Target, a tail fiber assembly protein from Erwiniaceae: MITEDEILLDGDGLAKASGILTVFNYAPATGLYTGSTQEYLAHGVGIPAYSTTHAPPDNIQGKVSIFQDGNWLQVADHRGETVYLKTTGEAITVTSPGEYPSGTTLMKPETQFDKWGGERWITDKAAQLQALTDEAQNKRICVLLRPRVLHSHGRRSCYWTLFVLAQT

Starting design, a 74-residue minibinder: MEELIKFIRRQMQYLNYRKREIQVMQEELLELLKENGIDDEELKKEIQRYFKRQQEVFKNIYMFLDKILKRLEQ

Computed backbone of the complex, before any changes:
Amino acid sequence: MITEDEILLDGDGLAKASGILTVFNYAPATGLYTGSTQEYLAHGVGIPAYSTTHAPPDNIQGKVSIFQDGNWLQVADHRGETVYLKTTGEAITVTSPGEYPSGTTLMKPETQFDKWGGERWITDKAAQLQALTDEAQNKRICVLLRPRVLHSHGRRSCYWTLFVLAQT
Amino acid sequence: MEELIKFIRRQMQYLNYRKREIQVMQEELLELLKENGIDDEELKKEIQRYFKRQQEVFKNIYMFLDKILKRLEQ
Repeated sequence: MITEDEILLDGDGLAKASGILTVFNYAPATGLYTGSTQEYLAHGVGIPAYSTTHAPPDNIQGKVSIFQDGNWLQVADHRGETVYLKTTGEAITVTSPGEYPSGTTLMKPETQFDKWGGERWITDKAAQLQALTDEAQNKRICVLLRPRVLHSHGRRSCYWTLFVLAQT
Repeated sequence: MEELIKFIRRQMQYLNYRKREIQVMQEELLELLKENGIDDEELKKEIQRYFKRQQEVFKNIYMFLDKILKRLEQ
């Protein structure tokens, strides 16, 4: 059978006749629109899972369509952008459509000692100074405690180094 | 007769559901490769070939059942 027009579904979503119908597919986890396909449906058979007969809205630059609760929603598409966790300063890449992940900022921290101050990163100078002081002390202690006598990979030598580091 | 036709339609609906599940599996696998920085074109092609073969198997079964269904519906 050759059809040039798409078939119709009945009130239960089943094909009224055998033929071709365009469906609009979405990802099960996110509802993200993944494209349309032409599906052959036998008489009395319904559309595939994770698809709908309702077309998503026309593309809008910077947005994508999400199928949720039987409807298409247009959400911002920030995927591929880098954001920073406010709690740690860690950079993450946005992988989901929609609003930026909560607890993130677009501002890159300048140092590892930056804390989020509500509107910008603020360097914790006390923590920065303490880390520099600890590093200087660790270098002095390790140099003073390292044995000068060569011996074949003794556990005592490793223990002294590890002990000093673990105490700091 | 009605029971047989109902059974065949149920199997065809199930095949449409499974076909979509397999397609989703392919899409998720390819996305996970991308997220993990795996840029191996040969692997991507092999995955695509494998899932294409599975889709053709589902299509062949579906169309055979449709042929039976059309013969039963006068």

The site centres on target residues E39 to Y50, a strand and the loop that follows it, with N25, Y26 and P28 alongside. In the starting design, binder helix 1 follows the loop, presenting R9, M12, Q13, N16, Y17, R20 and V24, while its K19 forms a salt bridge with target E39. Binder helix 2 meets target Y40 through Y62, M63, D66 and K70, and target H43 through E73. All changes are made in the binder. Every structure and effect described here comes from computation, and none has been measured.

## Variant 1: M12L

Introduced into the starting design, M12L produces a predicted gain in binding and is carried forward. On helix 1, methionine lies against target A42 and V45, whereas leucine touches only V45. Binder R20 gains contact with target P48, and binder Y62 settles against target A42 while losing its hydrogen bond to the target Y40 backbone. The shorter, still hydrophobic side chain may let these other residues seat better.

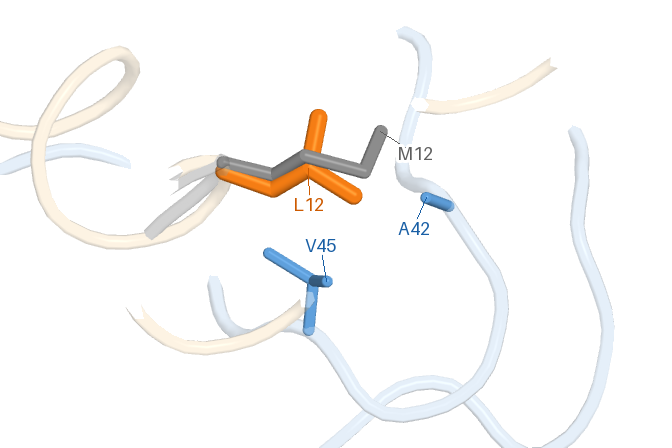
M12L beside target A42 and V45, with the old side chain in gray, the new one in orange and target residues in blue. Throughout, dashed lines are the polar contacts of just the one model drawn; the discussion ignores those that don't recur across predictions.

## Variant 2: Y62D

The Y62D variant is predicted to associate with the target far less readily than the running best. On helix 2, the tyrosine rests against target Y40 and A42 and hydrogen-bonds to the A42 backbone. The variant cannot be placed reliably, so its contacts are unknown. A short, charged side chain is probably a poor substitute for a ring covering this patch.

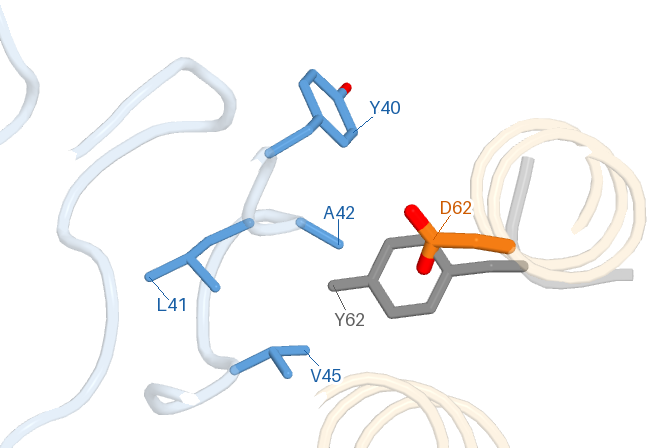
Y62D, with the variant overlaid on the earlier design's pose, near target Y40, L41, A42 and V45.

## Variant 3: E35Q

E35Q makes predicted binding essentially no different and is not retained. Both glutamate and glutamine only graze target T95 from helix 1, suggesting that charge matters little here. Binder R9 also stops resting against target H43, at no evident cost.

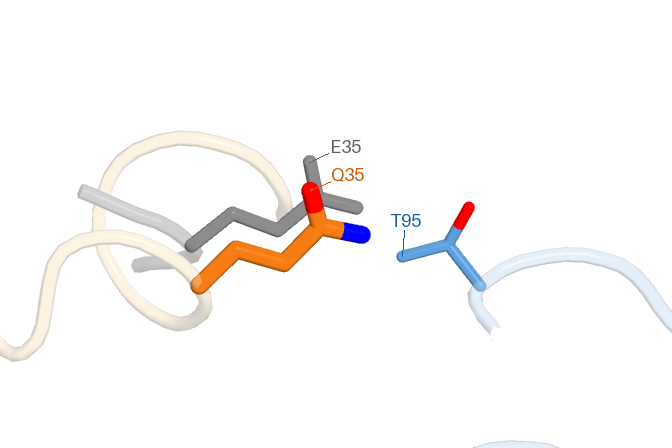
E35Q beside target T95.

## Variant 4: R9M+E21L+V24F

In silico, R9M+E21L+V24F should lower affinity sharply. Methionine at position 9 still touches target H43 and G44 but loses V45 and the arginine's hydrogen bonds to H43. Binder L21 remains marginal to target Y50, and F24 keeps the valine's contacts with target P28 and Y50. Binder Q13 loses its bond to the target I47 backbone, and binder R20 shifts from the target Y26 backbone to bond with N25 and E39. The lost hydrogen bonds are a plausible cause, but the changes cannot be separated.

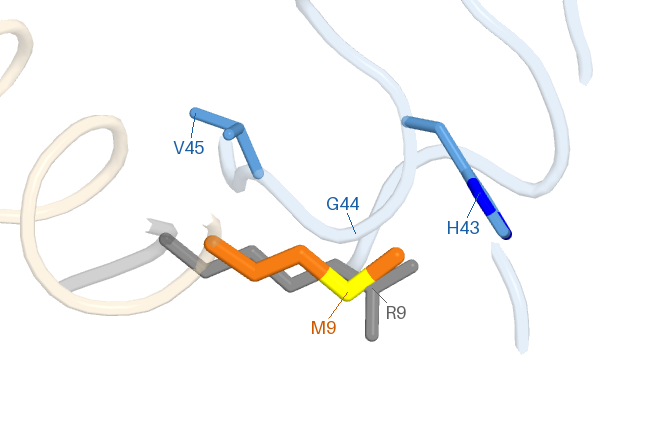
R9M beside target H43, G44 and V45.

## Variant 5: Y17D

Introduced into the running best, Y17D produces a gain in modelled binding and is kept alongside M12L. The helix 1 tyrosine simply leans on target A49. Aspartate preserves that contact and adds a hydrogen bond to the A49 backbone, while binder R20 gives up its own bond to that residue. A small acceptor able to pair with a backbone NH appears to suit this loop better than a bulky ring.

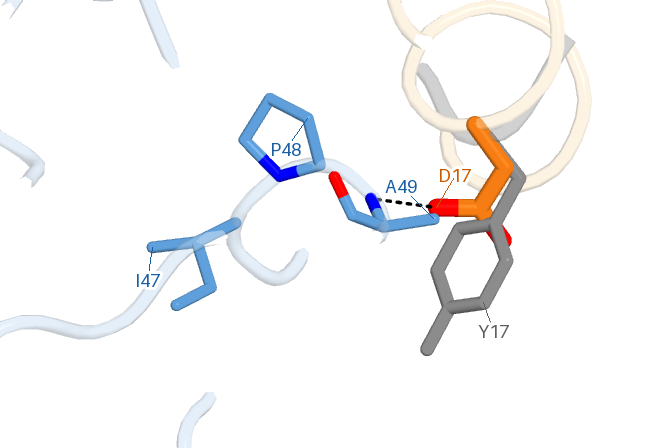
Y17D beside target I47, P48 and A49.

## Variant 6: Y62F

The Y62F variant is expected to bind less readily than the running best. Phenylalanine stays against target Y40 but neither touches nor hydrogen-bonds to A42, and binder M63 loses contact with target Y40. Since only the hydroxyl is removed, that group probably anchors the ring and helps position helix 2.

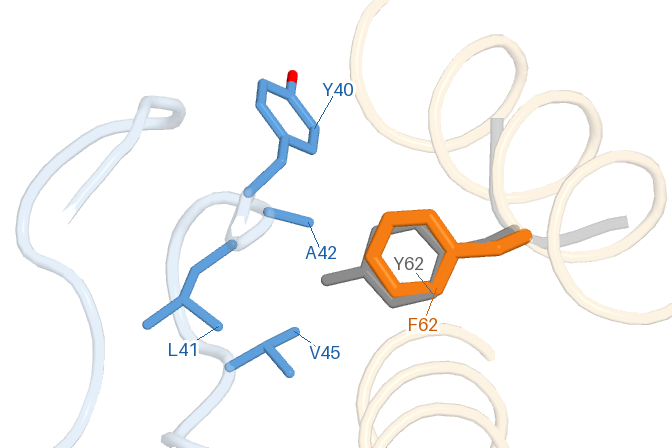
Y62F near target Y40, L41, A42 and V45.

## Variant 7: V24I

V24I leaves computed binding about the same, and valine stays. The larger isoleucine keeps this helix 1 contact with target P28 and also reaches Y50, while binder R20 loses contact with target A49. The position seems to tolerate a little more hydrophobic bulk without benefiting from it.

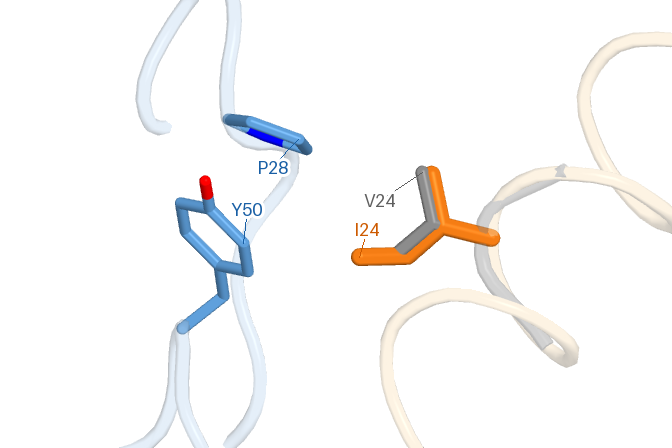
V24I beside target P28 and Y50.

## Variant 8: R20I

In silico, R20I should lower affinity for the target. Arginine extends from helix 1 along target N25, P48, A49 and Y50 and hydrogen-bonds to the Y26 backbone. Isoleucine touches only target P28 and Y50. Its shorter reach and lack of a side-chain hydrogen bond donor likely account for the loss.

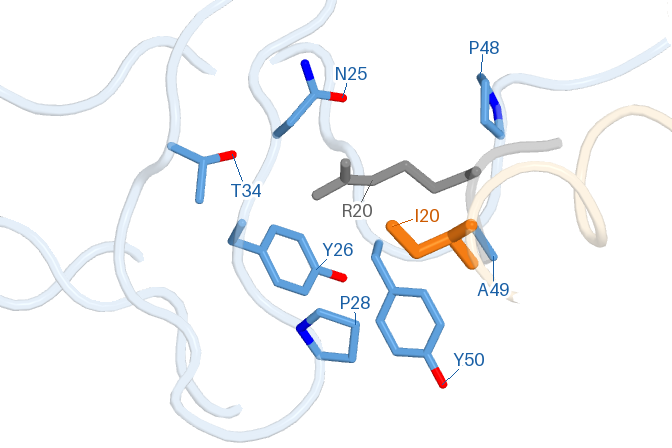
R20I with target residues including N25, Y26, P28, P48 and Y50.

## Variant 9: Q54E

Introduced into the running best, Q54E produces no net change in predicted binding and is not adopted. Neither residue at this helix 2 position makes lasting contact with the target, so the added charge presumably has little to act on.

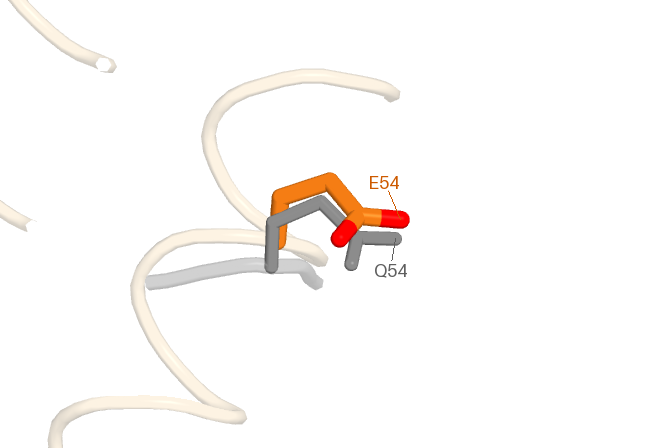
Q54E, with no target residue near enough to be shown.

## Variant 10: R9N+D17N+R20Y

The R9N+D17N+R20Y variant is predicted to associate far less readily than the running best. The original helix 1 residues hydrogen-bond to target H43, A49 and Y26, respectively. No dependable bound arrangement emerges for the variant. Losing both long arginines may leave the helix poorly anchored, although no single change can be blamed.

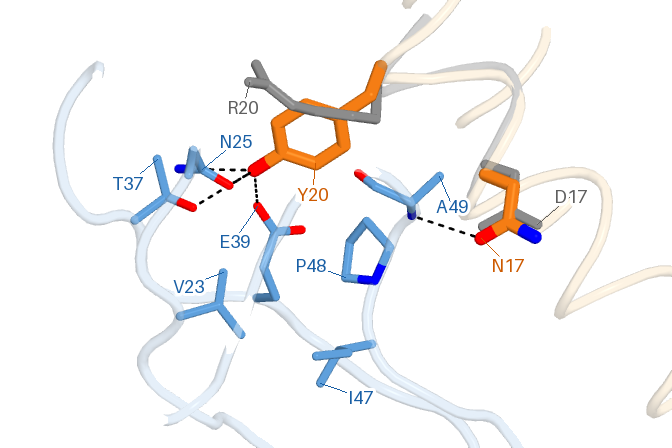
R20Y and D17N with target residues including N25, E39, P48 and A49.

## Variant 11: L12I+K19R+K70E

L12I+K19R+K70E makes predicted binding weaker. Isoleucine retains contact with target V45, and arginine retains the salt bridge to target E39, but glutamate at position 70 only brushes target Y40, to which lysine hydrogen-bonds. Binder N16 loses its bond to the target G46 backbone, while binder R20 and Y62 gain bonds to the backbone of target A49 and Y40, respectively. These mixed shifts do not identify a cause.

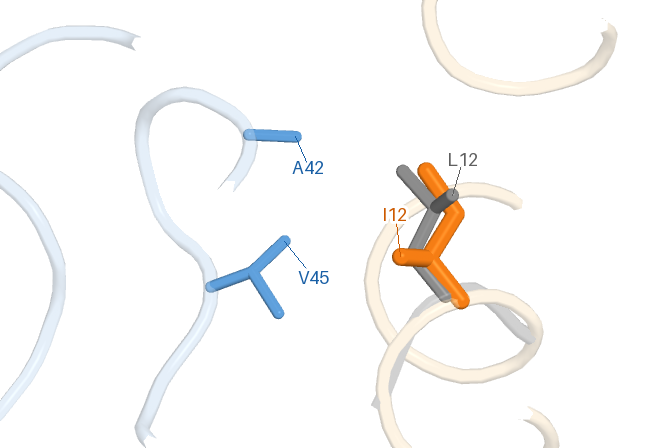
L12I, with the old binder overlaid on the new pose, beside target A42 and V45.

## Variant 12: E73R

In silico, E73R should not appreciably alter affinity, and glutamate stays. Near the end of helix 2, both residues hydrogen-bond to target H43, and arginine also lies against it. Histidine can donate or accept hydrogen bonds, which may explain why either charge is tolerated.

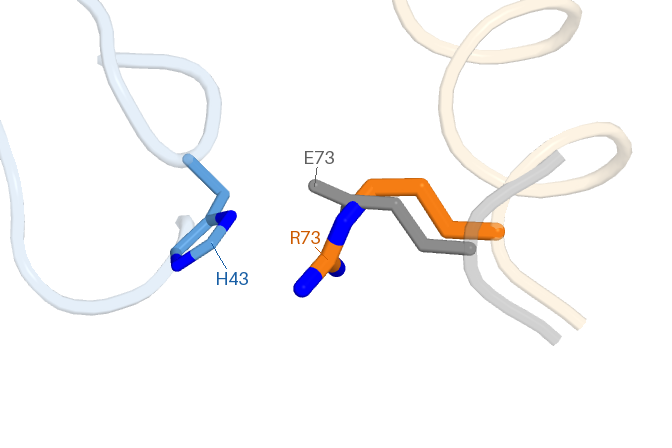
E73R beside target H43.

## Variant 13: L12F+E21A+Y62Q

Introduced into the running best, L12F+E21A+Y62Q produces a large loss in modelled binding. Phenylalanine extends the contacts of position 12 from target V45 to Y40, L41 and A42, while glutamine at 62 loses the tyrosine's hold on Y40 and A42. Alanine at 21 gives up a faint contact with target Y50. Elsewhere, binder R20 bonds to the target A49 backbone and binder E27 meets target T34. The added contacts may simply be unable to replace binder Y62, which also proves sensitive when changed alone.

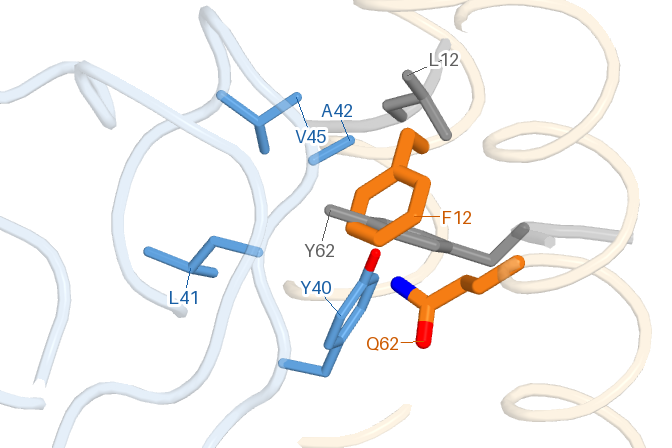
L12F and Y62Q near target Y40, L41, A42 and V45.

## Variant 14: L4I+N16A+E27D

The L4I+N16A+E27D variant is predicted to associate more readily than the running best, and all three helix 1 changes are carried forward. Positions 4 and 27 have no persistent target contact before or after. Alanine at 16 keeps contact with target P48 but gives up the asparagine's hydrogen bond to the G46 backbone. The contacts do not explain the gain. Alanine's small size and preference for helices may help, but its effect is not isolated.

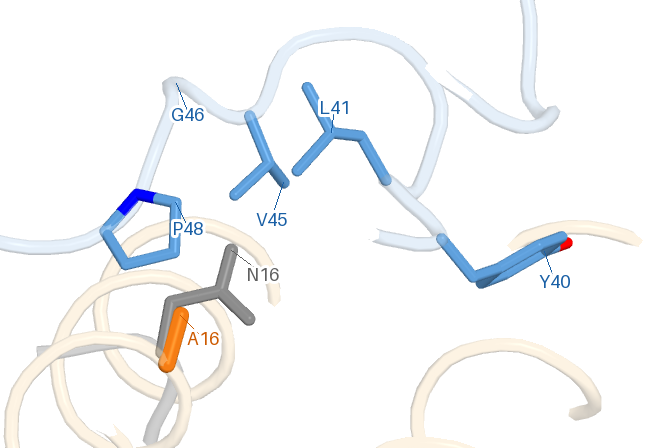
N16A near target Y40, L41, V45, G46 and P48.

## Variant 15: R9E

R9E makes computed binding weaker. Glutamate still lies along target G44 and V45 but loses the hydrogen bonds to the side chain and backbone of H43. Unlike arginine, a carboxylate cannot donate to a backbone carbonyl, which suggests that this position needs a long donor as well as surface contact.

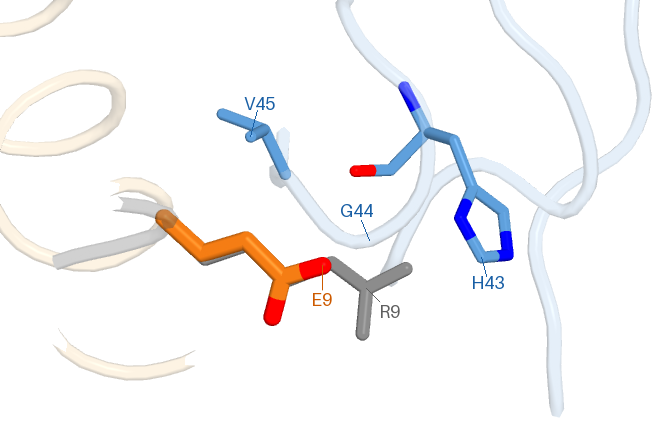
R9E beside target H43, G44 and V45.

## Variant 16: L12I+Q13S+Y62I

In silico, L12I+Q13S+Y62I should greatly lower affinity. Isoleucine at 12 touches target A42 as well as V45. Glutamine at 13 hydrogen-bonds to the backbone of target G46 and I47, whereas serine, apparently too short, only skims V45. Isoleucine at 62 no longer engages the target, and binder A16 loses target P48. The losses on both helices probably contribute, in unknown proportions.

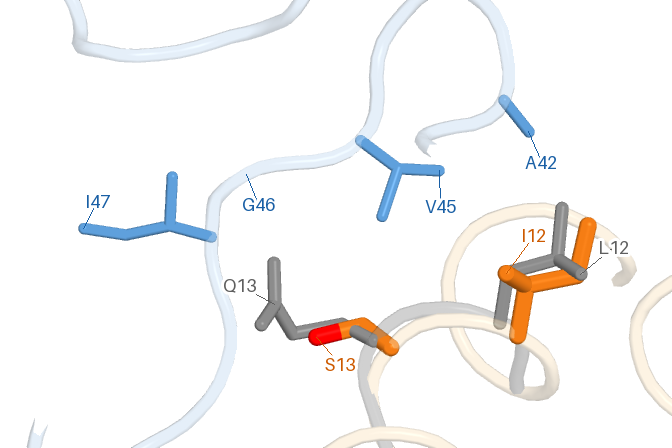
Q13S and L12I near target A42, V45, G46 and I47.

## Variant 17: R20D+E21M+M63Y

Introduced into the running best, R20D+E21M+M63Y produces a steep predicted loss in binding. The arginine, which in the running best bonds to the backbone of target Y26, A49 and Y50, gives way to an aspartate with no stable contact. Methionine at 21 also stays clear of the target, while tyrosine at 63 maintains contact with target Y40. Binder V24 and E35 lose target P28 and T95, respectively, although binder K19 settles against target E39 and P48. Removal of the arginine is the likeliest cause given R20I, but the other changes may add to it.

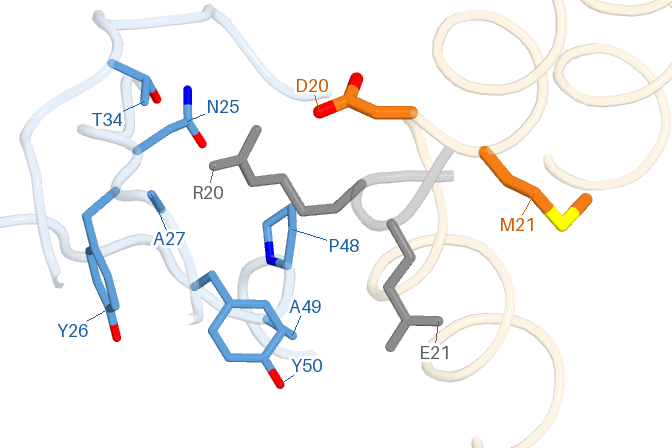
R20D and E21M with target residues including N25, Y26, P48, A49 and Y50.

## Variant 18: A16L+R20D+Y62E

The A16L+R20D+Y62E variant is expected to bind far less readily than the running best. It enlarges the residue facing target P48 and puts acids in place of binder R20 and Y62, which both bond to the target backbone. Its placement is too uncertain to assign new contacts. Removing an anchor from each helix is a plausible explanation, and the effect of the leucine remains unknown.

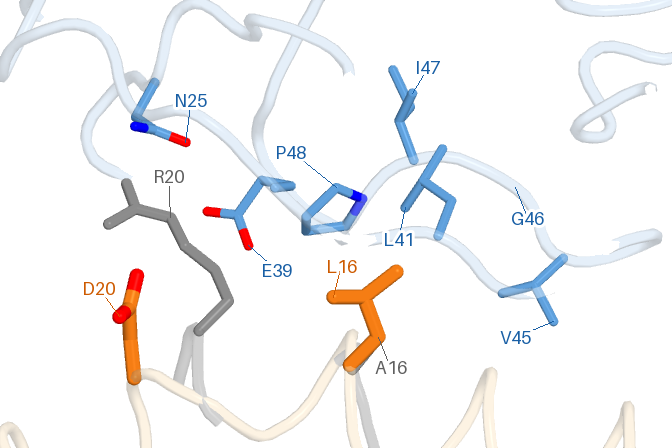
R20D and A16L with target residues including N25, E39, G46 and P48.

## Final design and target preferences

The best design overall is variant 14, which carries L4I+M12L+N16A+Y17D+E27D relative to the start. It is predicted to bind far better than the starting design, and its interface is modelled with confidence.

Final sequence: MEEIIKFIRRQLQYLADRKREIQVMQDELLELLKENGIDDEELKKEIQRYFKRQQEVFKNIYMFLDKILKRLEQ

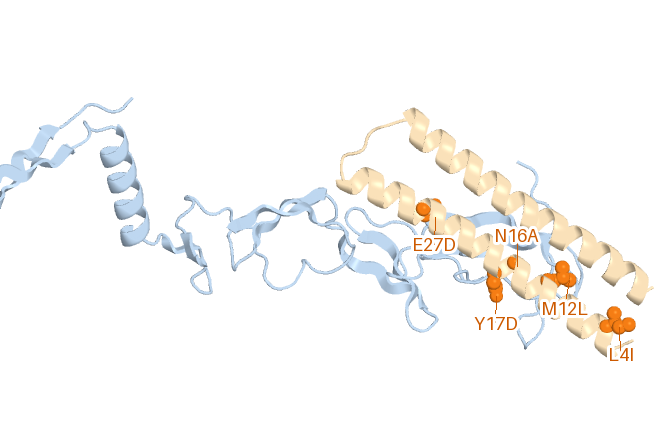
The final complex, with the target in pale blue, the binder in pale orange and side chains that differ from the start as orange spheres.

The predictions favor a binder that hydrogen-bonds to the target's backbone through side chains of suitable reach. On helix 1, this means arginine at 9 for target H43, arginine at 20 for target Y26, A49 and Y50, and aspartate at 17 for target A49. Glutamine at 13 appears to serve target G46 and I47 in the same way, although it is changed only in combination. Modest nonpolar residues fill the spaces between: leucine at 12 against target V45, valine or isoleucine at 24 against target P28 and, less certainly, alanine at 16 against target P48. On helix 2, the predictions favor tyrosine at 62, with both ring and hydroxyl, for target Y40 and A42, while binder M63, D66 and K70 also meet target Y40.

Binder positions 35, 54 and 73 tolerate the charge changes tried. The changes to avoid are shorter or acidic replacements for binder R9 and R20, and replacement of binder Y62, even by phenylalanine. In these predictions, extra hydrophobic contact does not make up for the loss of those anchors.